# Minibinder variants against a bacterial nitroreductase

Target nitroreductase: MSDLSSRPNRGIARVLRERRTVHDFTTVEPPLDIIAEAVDLARWAPNHYRTEPWHFYLLDRHTGARVVELNADIVRQTKGDKVAAIKHKRWSAMPGWMVVSCARSDDEIRAREDYAACCCAVHNMALYLWDQGIGMKWTTGAVTRDRRFFKIIGMDHAKVYVVGMFWYGYPATIPTQHRKPVGEILSHVVSESSEG

Starting binder: MAKKIKRYQVEVFIGLDEEGKPVASMKLSEVDDKGYGTKDLALYDVIFDKMPTPDSLKEFFKGSADGVEVHVDDEDSEDPEYDVILSKEVN

Here is the predicted structure of the unmutated complex.
């Protein structure tokens, strides 16, 4: 069997292995044309029946600040003033903001498949951005389910739900990660001959 | 003389090293009475034998402070994040 260490770690394989969720960003905002390109590439995700259930919302600095204030208000009422201040400081430091919605479906299977398609689209975007030196963090905190959040973004709660809220920017630190050996998650199913 | 209380915040982000051991990146800052950070002090890593929990983080900081509050940050990340508030009486 070939030595797995001899396989190239370049191109798409390198991006797939090295991409990280980034928690700590510099203050530099990435160029909007790179972010728009990421969205253009995201929509090429596989999508059963080509429903195209996704929508991408880029938030300007003022809109992001409104989300920060809303989240702090929610946290203050549930966890108190100190935790709210911590969140306000942390969220205020984020250099780039995007929200992704998925169209609702009254068909349970279609809804699940549409969500899966949105996740693929988001991951396409994350891979492209990483290749451009830009990290991303996927969040779905309580604020993203609040009706006031929908009003701030301009979303219709009856028609869509939030796949995630994403921070993006240039990493200040890049975390390390580990995965268990591939042999623990890979099975080769072979047929069994029966004689008799 | 009245006792003085200094407060600090530690932001804790968890990853894994190449051997799969938890590595906590810790950002320490001074905070005011309302919890706003006033001065960043340090950024350092701590390697744990087991994935940290709120209880294990409280124990970890017990010797460094008189009061320890651990708040779970439940945002979507690969591992839990924590905000730790440390209170220390000063003479």

All structures and binding effects here were predicted by a model, and experiments might show something different.

## The sheet face and the acidic loop

The first mutant was Q9N+D76G. In the starting binder, Q9 rested on target I86 and D76 hydrogen-bonded to target T140. With these mutations, the start was predicted to be far outperformed. N9 kept the I86 contact, G76 grazed target W138, T139 and T140, and binder E11 gained packing on target R90. Glycine may have relaxed the loop, though neither mutation was tested alone. This became the baseline.

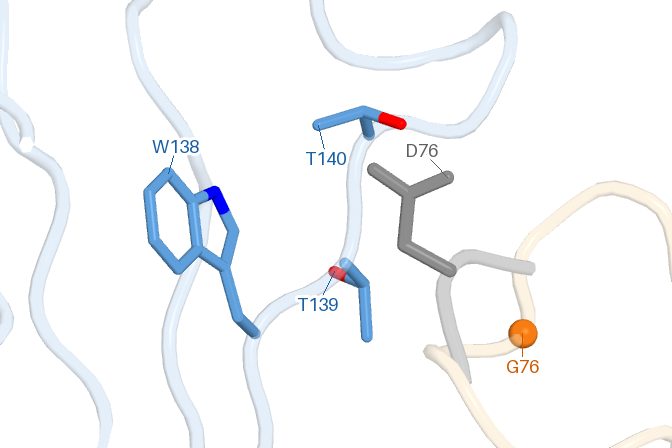
D76G beside target W138, T139 and T140, with the old side chain gray, the new residue orange and target residues blue. The close-ups each come from a single predicted structure, whose polar contacts are dashed; a bond that most other predictions lack is treated as absent in the text.

E78R+I85E changed E78, which contacted target T21 and R179, and I85, which lay against helical target residues K82 and I86. The pair made for a far worse predicted binder. The model could not place it reliably; reversing the charge beside R179 may have contributed.

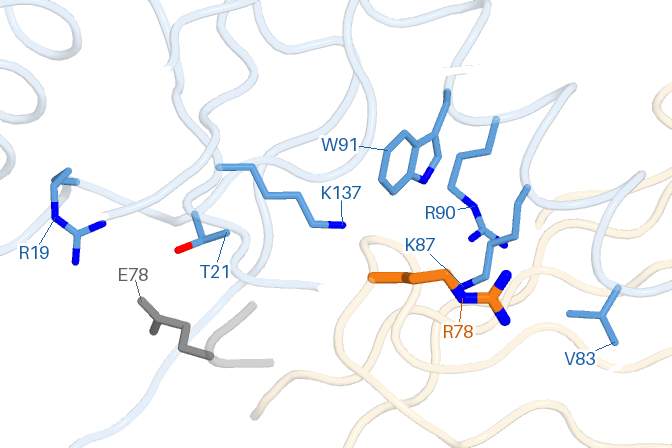
E78R, overlaid on the baseline pose, near target R19, T21 and K137.

In L43Y+I85K, L43 had only brushed target T173, while I85 had covered target K82 and I86. Binding was expected to decrease sharply. Y43 packed against T173, but K85 retained only I86, and binder E75 lost its packing on target W91. Both charged replacements at position 85 accompanied large losses, suggesting a need for a nonpolar side chain.

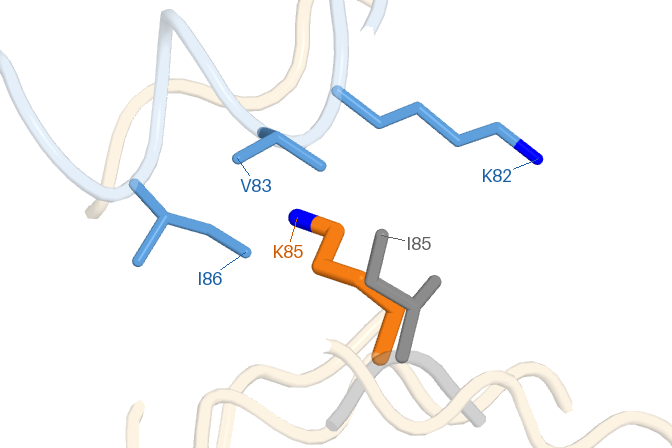
I85K beside target K82, V83 and I86.

D17L+D79K replaced D17, which skimmed target T176 to H178, and D79, which hydrogen-bonded to target H23 and Q177. This mutant greatly underperformed the baseline in the model. No dependable pose emerged, so the loss of the D79 hydrogen bonds was only a possible cause.

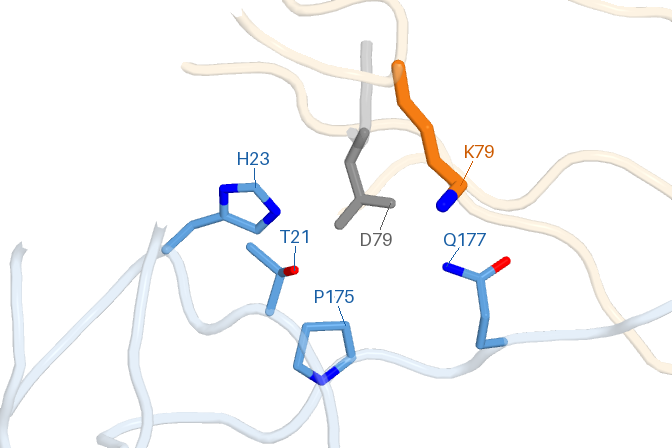
D79K with target T21, H23, P175 and Q177.

F13I+D73L altered F13, which leaned on target H23, and D73, which formed salt bridges with target K87 and R90. Here the mutations lowered predicted binding. I13 still met H23, but L73 merely packed against K87, and the bridges from binder D74 to target K79 and binder D83 to target K87 disappeared. Leucine probably left this basic patch short of charge partners.

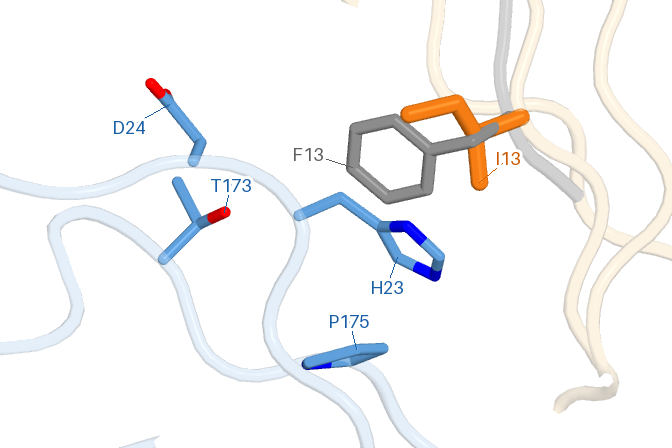
F13I near target H23, D24, T173 and P175.

F13Q+G20L changed the same H23 contact along with G20, at the fringe of target H178. In simulations, it was predicted to bind about as favorably as the baseline, which was retained. Q13 kept H23, and L20 reached target H178 and K180. Binder L16 traded hydrogen bonds to target T176 and Q177 for one to H178, so gains and losses may have cancelled.

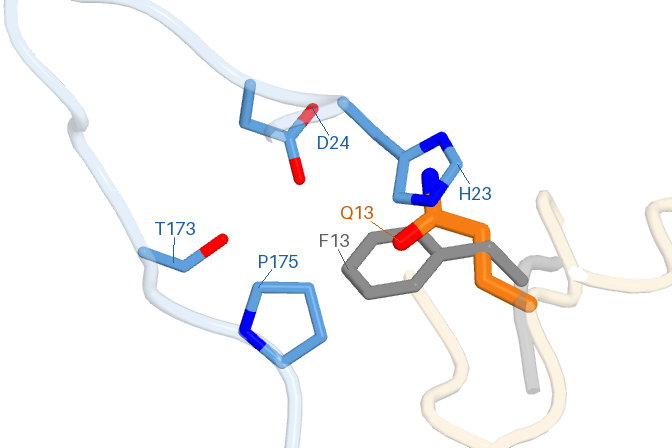
F13Q near target H23, D24, T173 and P175.

D79M+D83Y replaced D79, the partner of target H23 and Q177, and D83, which touched target I86 and bridged to K87 and R90. The baseline remained by far the better predicted binder. M79 touched Q177 but made neither hydrogen bond, while Y83 packed against the same three residues without the salt bridges. Added bulk apparently could not replace these polar interactions.

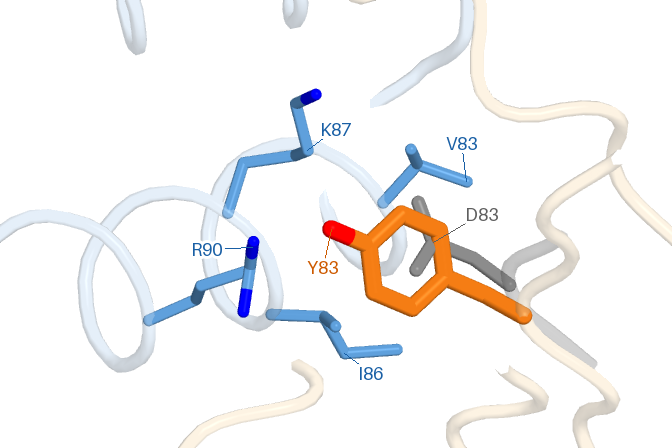
D83Y beside target V83, I86, K87 and R90.

## Around target H23, I86 and R90

E11R+V31L changed E11, salt-bridged to target R90, and V31, which had no steady target contact. The pair made for a better predicted binder and became the baseline. R11 hydrogen-bonded to the backbone of target H23 and packed against H23 and R90, while L31 reached target I86. These gains seemingly outweighed lost salt bridges and the like charges of nearby target R90 and K137, although the credit could not be divided.

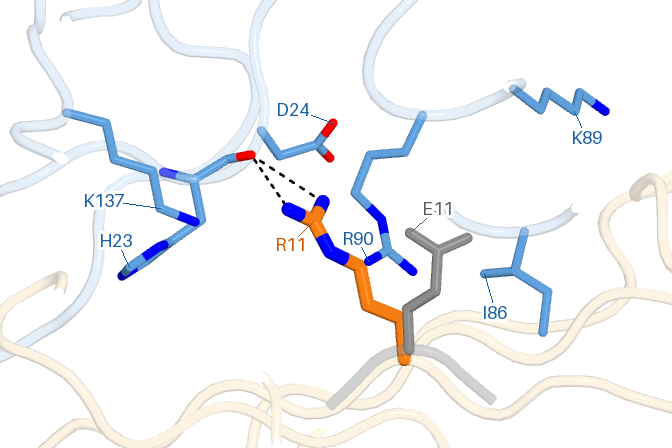
E11R among target H23, D24, R90 and K137.

L31W+D83S altered L31, resting on target I86, and D83, paired with target R90. Binding was expected to fall steeply. W31 still met I86, but S83 only grazed it, the binder shifted, and R11 lost its hydrogen bond to target H23. Either tryptophan's bulk or the missing salt bridge could have been responsible.

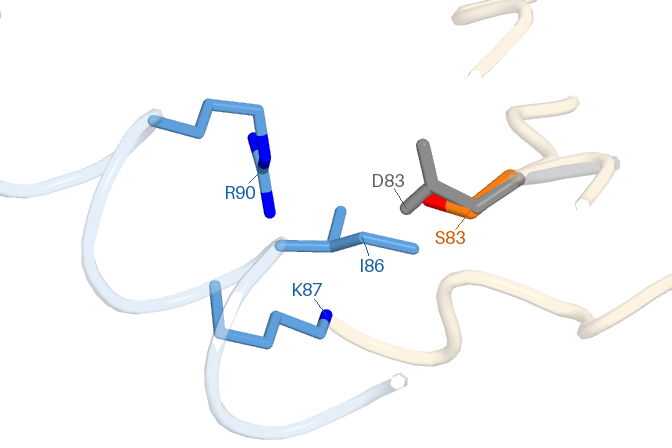
D83S near target I86, K87 and R90.

R11D+I14S replaced R11, with its contacts to target H23 and R90, and I14, which brushed target Q177. The mutant underperformed the baseline in the model. D11 bridged to R90 but did not reach H23, S14 made no lasting contact, and binder L16 lost a backbone hydrogen bond to target T176. Reach may have mattered more than charge matching at position 11, though I14S could also have loosened the strand.

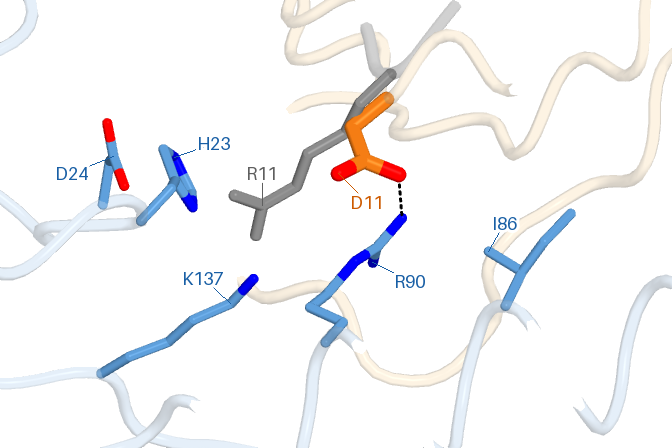
R11D among target H23, D24, R90 and K137.

E75D+E81V changed two glutamates. E75 had bridged to target K87, hydrogen-bonded to W91 and paired its backbone with T140 and G141; E81 had engaged target H23 and K137. Here predicted binding dropped greatly. No reliable pose was available to explain it, but shortening one acid and removing the other plausibly disrupted both sets of contacts.

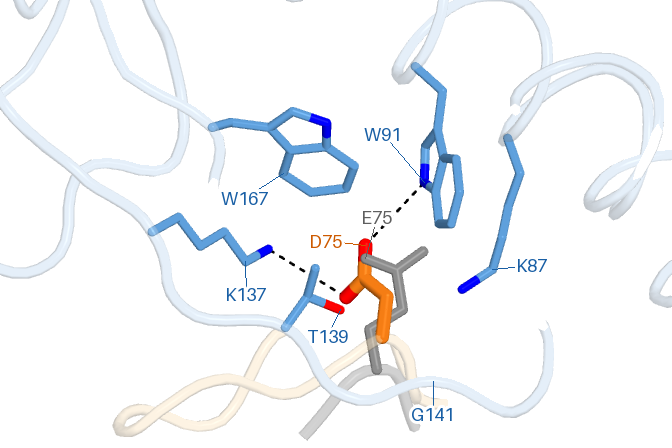
E75D with target K87, W91, K137 and G141.

## The helix from target K82 to K89

R7Y+G37P changed R7, which lay against the like-charged target K82, and G37, whose backbone hydrogen-bonded to target K89. In simulations, the mutant was predicted to bind more favorably, and it became the baseline. Y7 kept the K82 packing, while P37 kept the hydrogen bond and added packing on target I86 and K89. Relief of repulsion and a stiffer loop may both have helped.

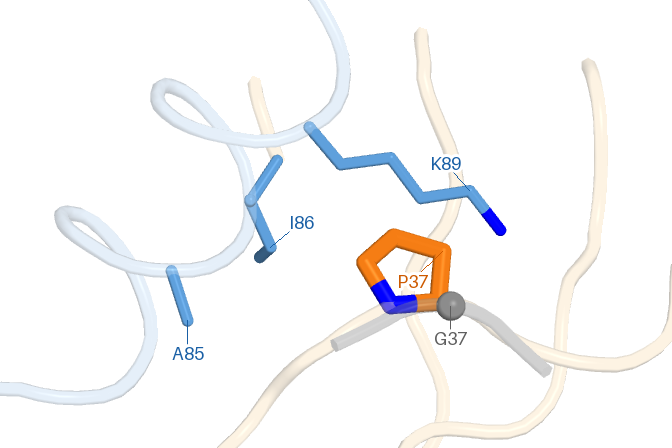
G37P beside target A85, I86 and K89.

G35M+E81A replaced G35, which skimmed target K82, A85 and I86, and E81, which touched target H23 and bridged to K137. The baseline was predicted to remain much the better binder. M35 packed against K82, but A81 had no steady contact, and binder Y36 left target H88. The lost K137 bridge probably contributed, and methionine may have strained the loop.

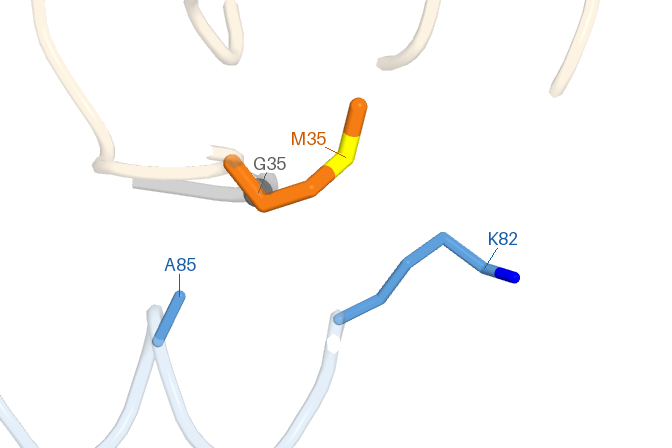
G35M near target K82 and A85.

## The target loop at T176 to H178 and the basic patches

D17N+E81V changed D17, at the edge of target T176 to H178, and E81, the partner of target H23 and K137. It made for a worse predicted binder. N17 stayed peripheral, V81 only brushed H23, and backbone hydrogen bonds to target Q177 and H178 were lost. The result again suggested a role for the acid facing K137.

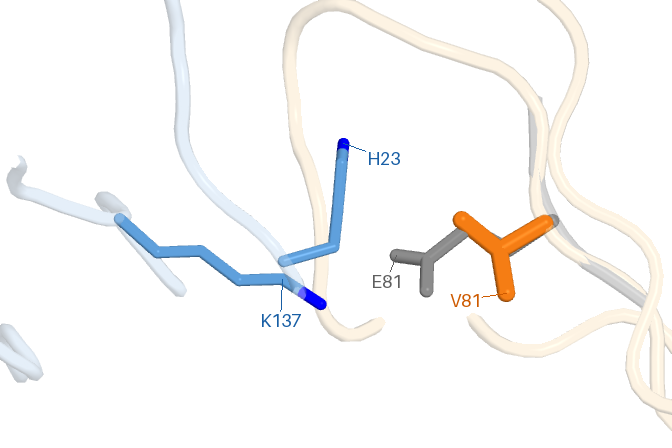
E81V near target H23 and K137.

D17Q+D73V altered the same lightly touching D17 along with D73, bridged to target K87 and R90. Binding was expected to decrease. Q17 packed against target H178, but V73 hardly reached either basic residue, and binder L16 lost its hydrogen bonds to target T176 and Q177. The missing charge and the loosened backbone pairing were both plausible causes.

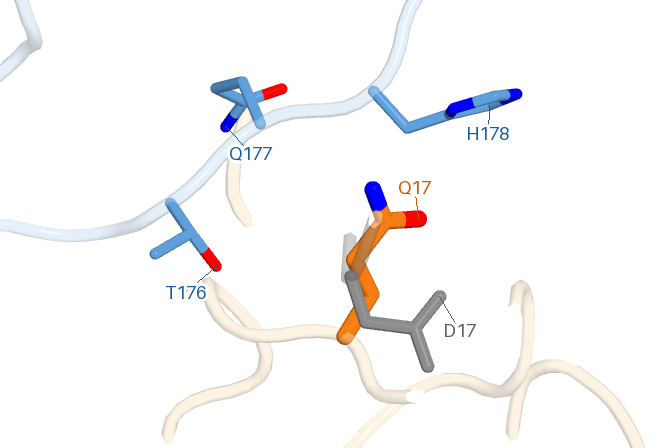
D17Q beside target T176, Q177 and H178.

## The whole interface

The highest-ranked design carried R7Y+Q9N+E11R+V31L+G37P+D76G. It was predicted to bind far better than the start, with a confidently modelled interface.

Final binder: MAKKIKYYNVRVFIGLDEEGKPVASMKLSELDDKGYPTKDLALYDVIFDKMPTPDSLKEFFKGSADGVEVHVDDEGSEDPEYDVILSKEVN

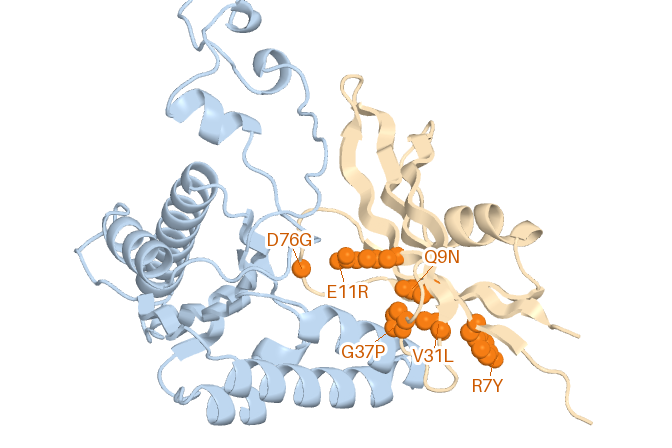
The final complex, with the target pale blue, the binder pale orange and side chains that differ from the start as orange spheres.

The predictions favored acidic binder residues facing the target's basic and polar groups: D73 at K87 and R90, E75 at K87 and W91, E78 at R19 and T21, D79 at H23 and Q177, E81 at K137, and D83 at R90. Every mutant that altered one of these ranked lower, though each also carried a second mutation.

Along the target helix, they favored uncharged packing, with binder Y7 and I85 on target K82, and binder N9, L31, P37 and I85 around target I86. The preferred design also had a long arginine at position 11 reaching target H23, a glycine at position 76, and backbone pairing between L16 and target T176 and Q177. Position 13 appeared more tolerant.

The predictions argued against removing those acids, placing a charge at position 85, or shortening R11 to an acid simply to complement target R90.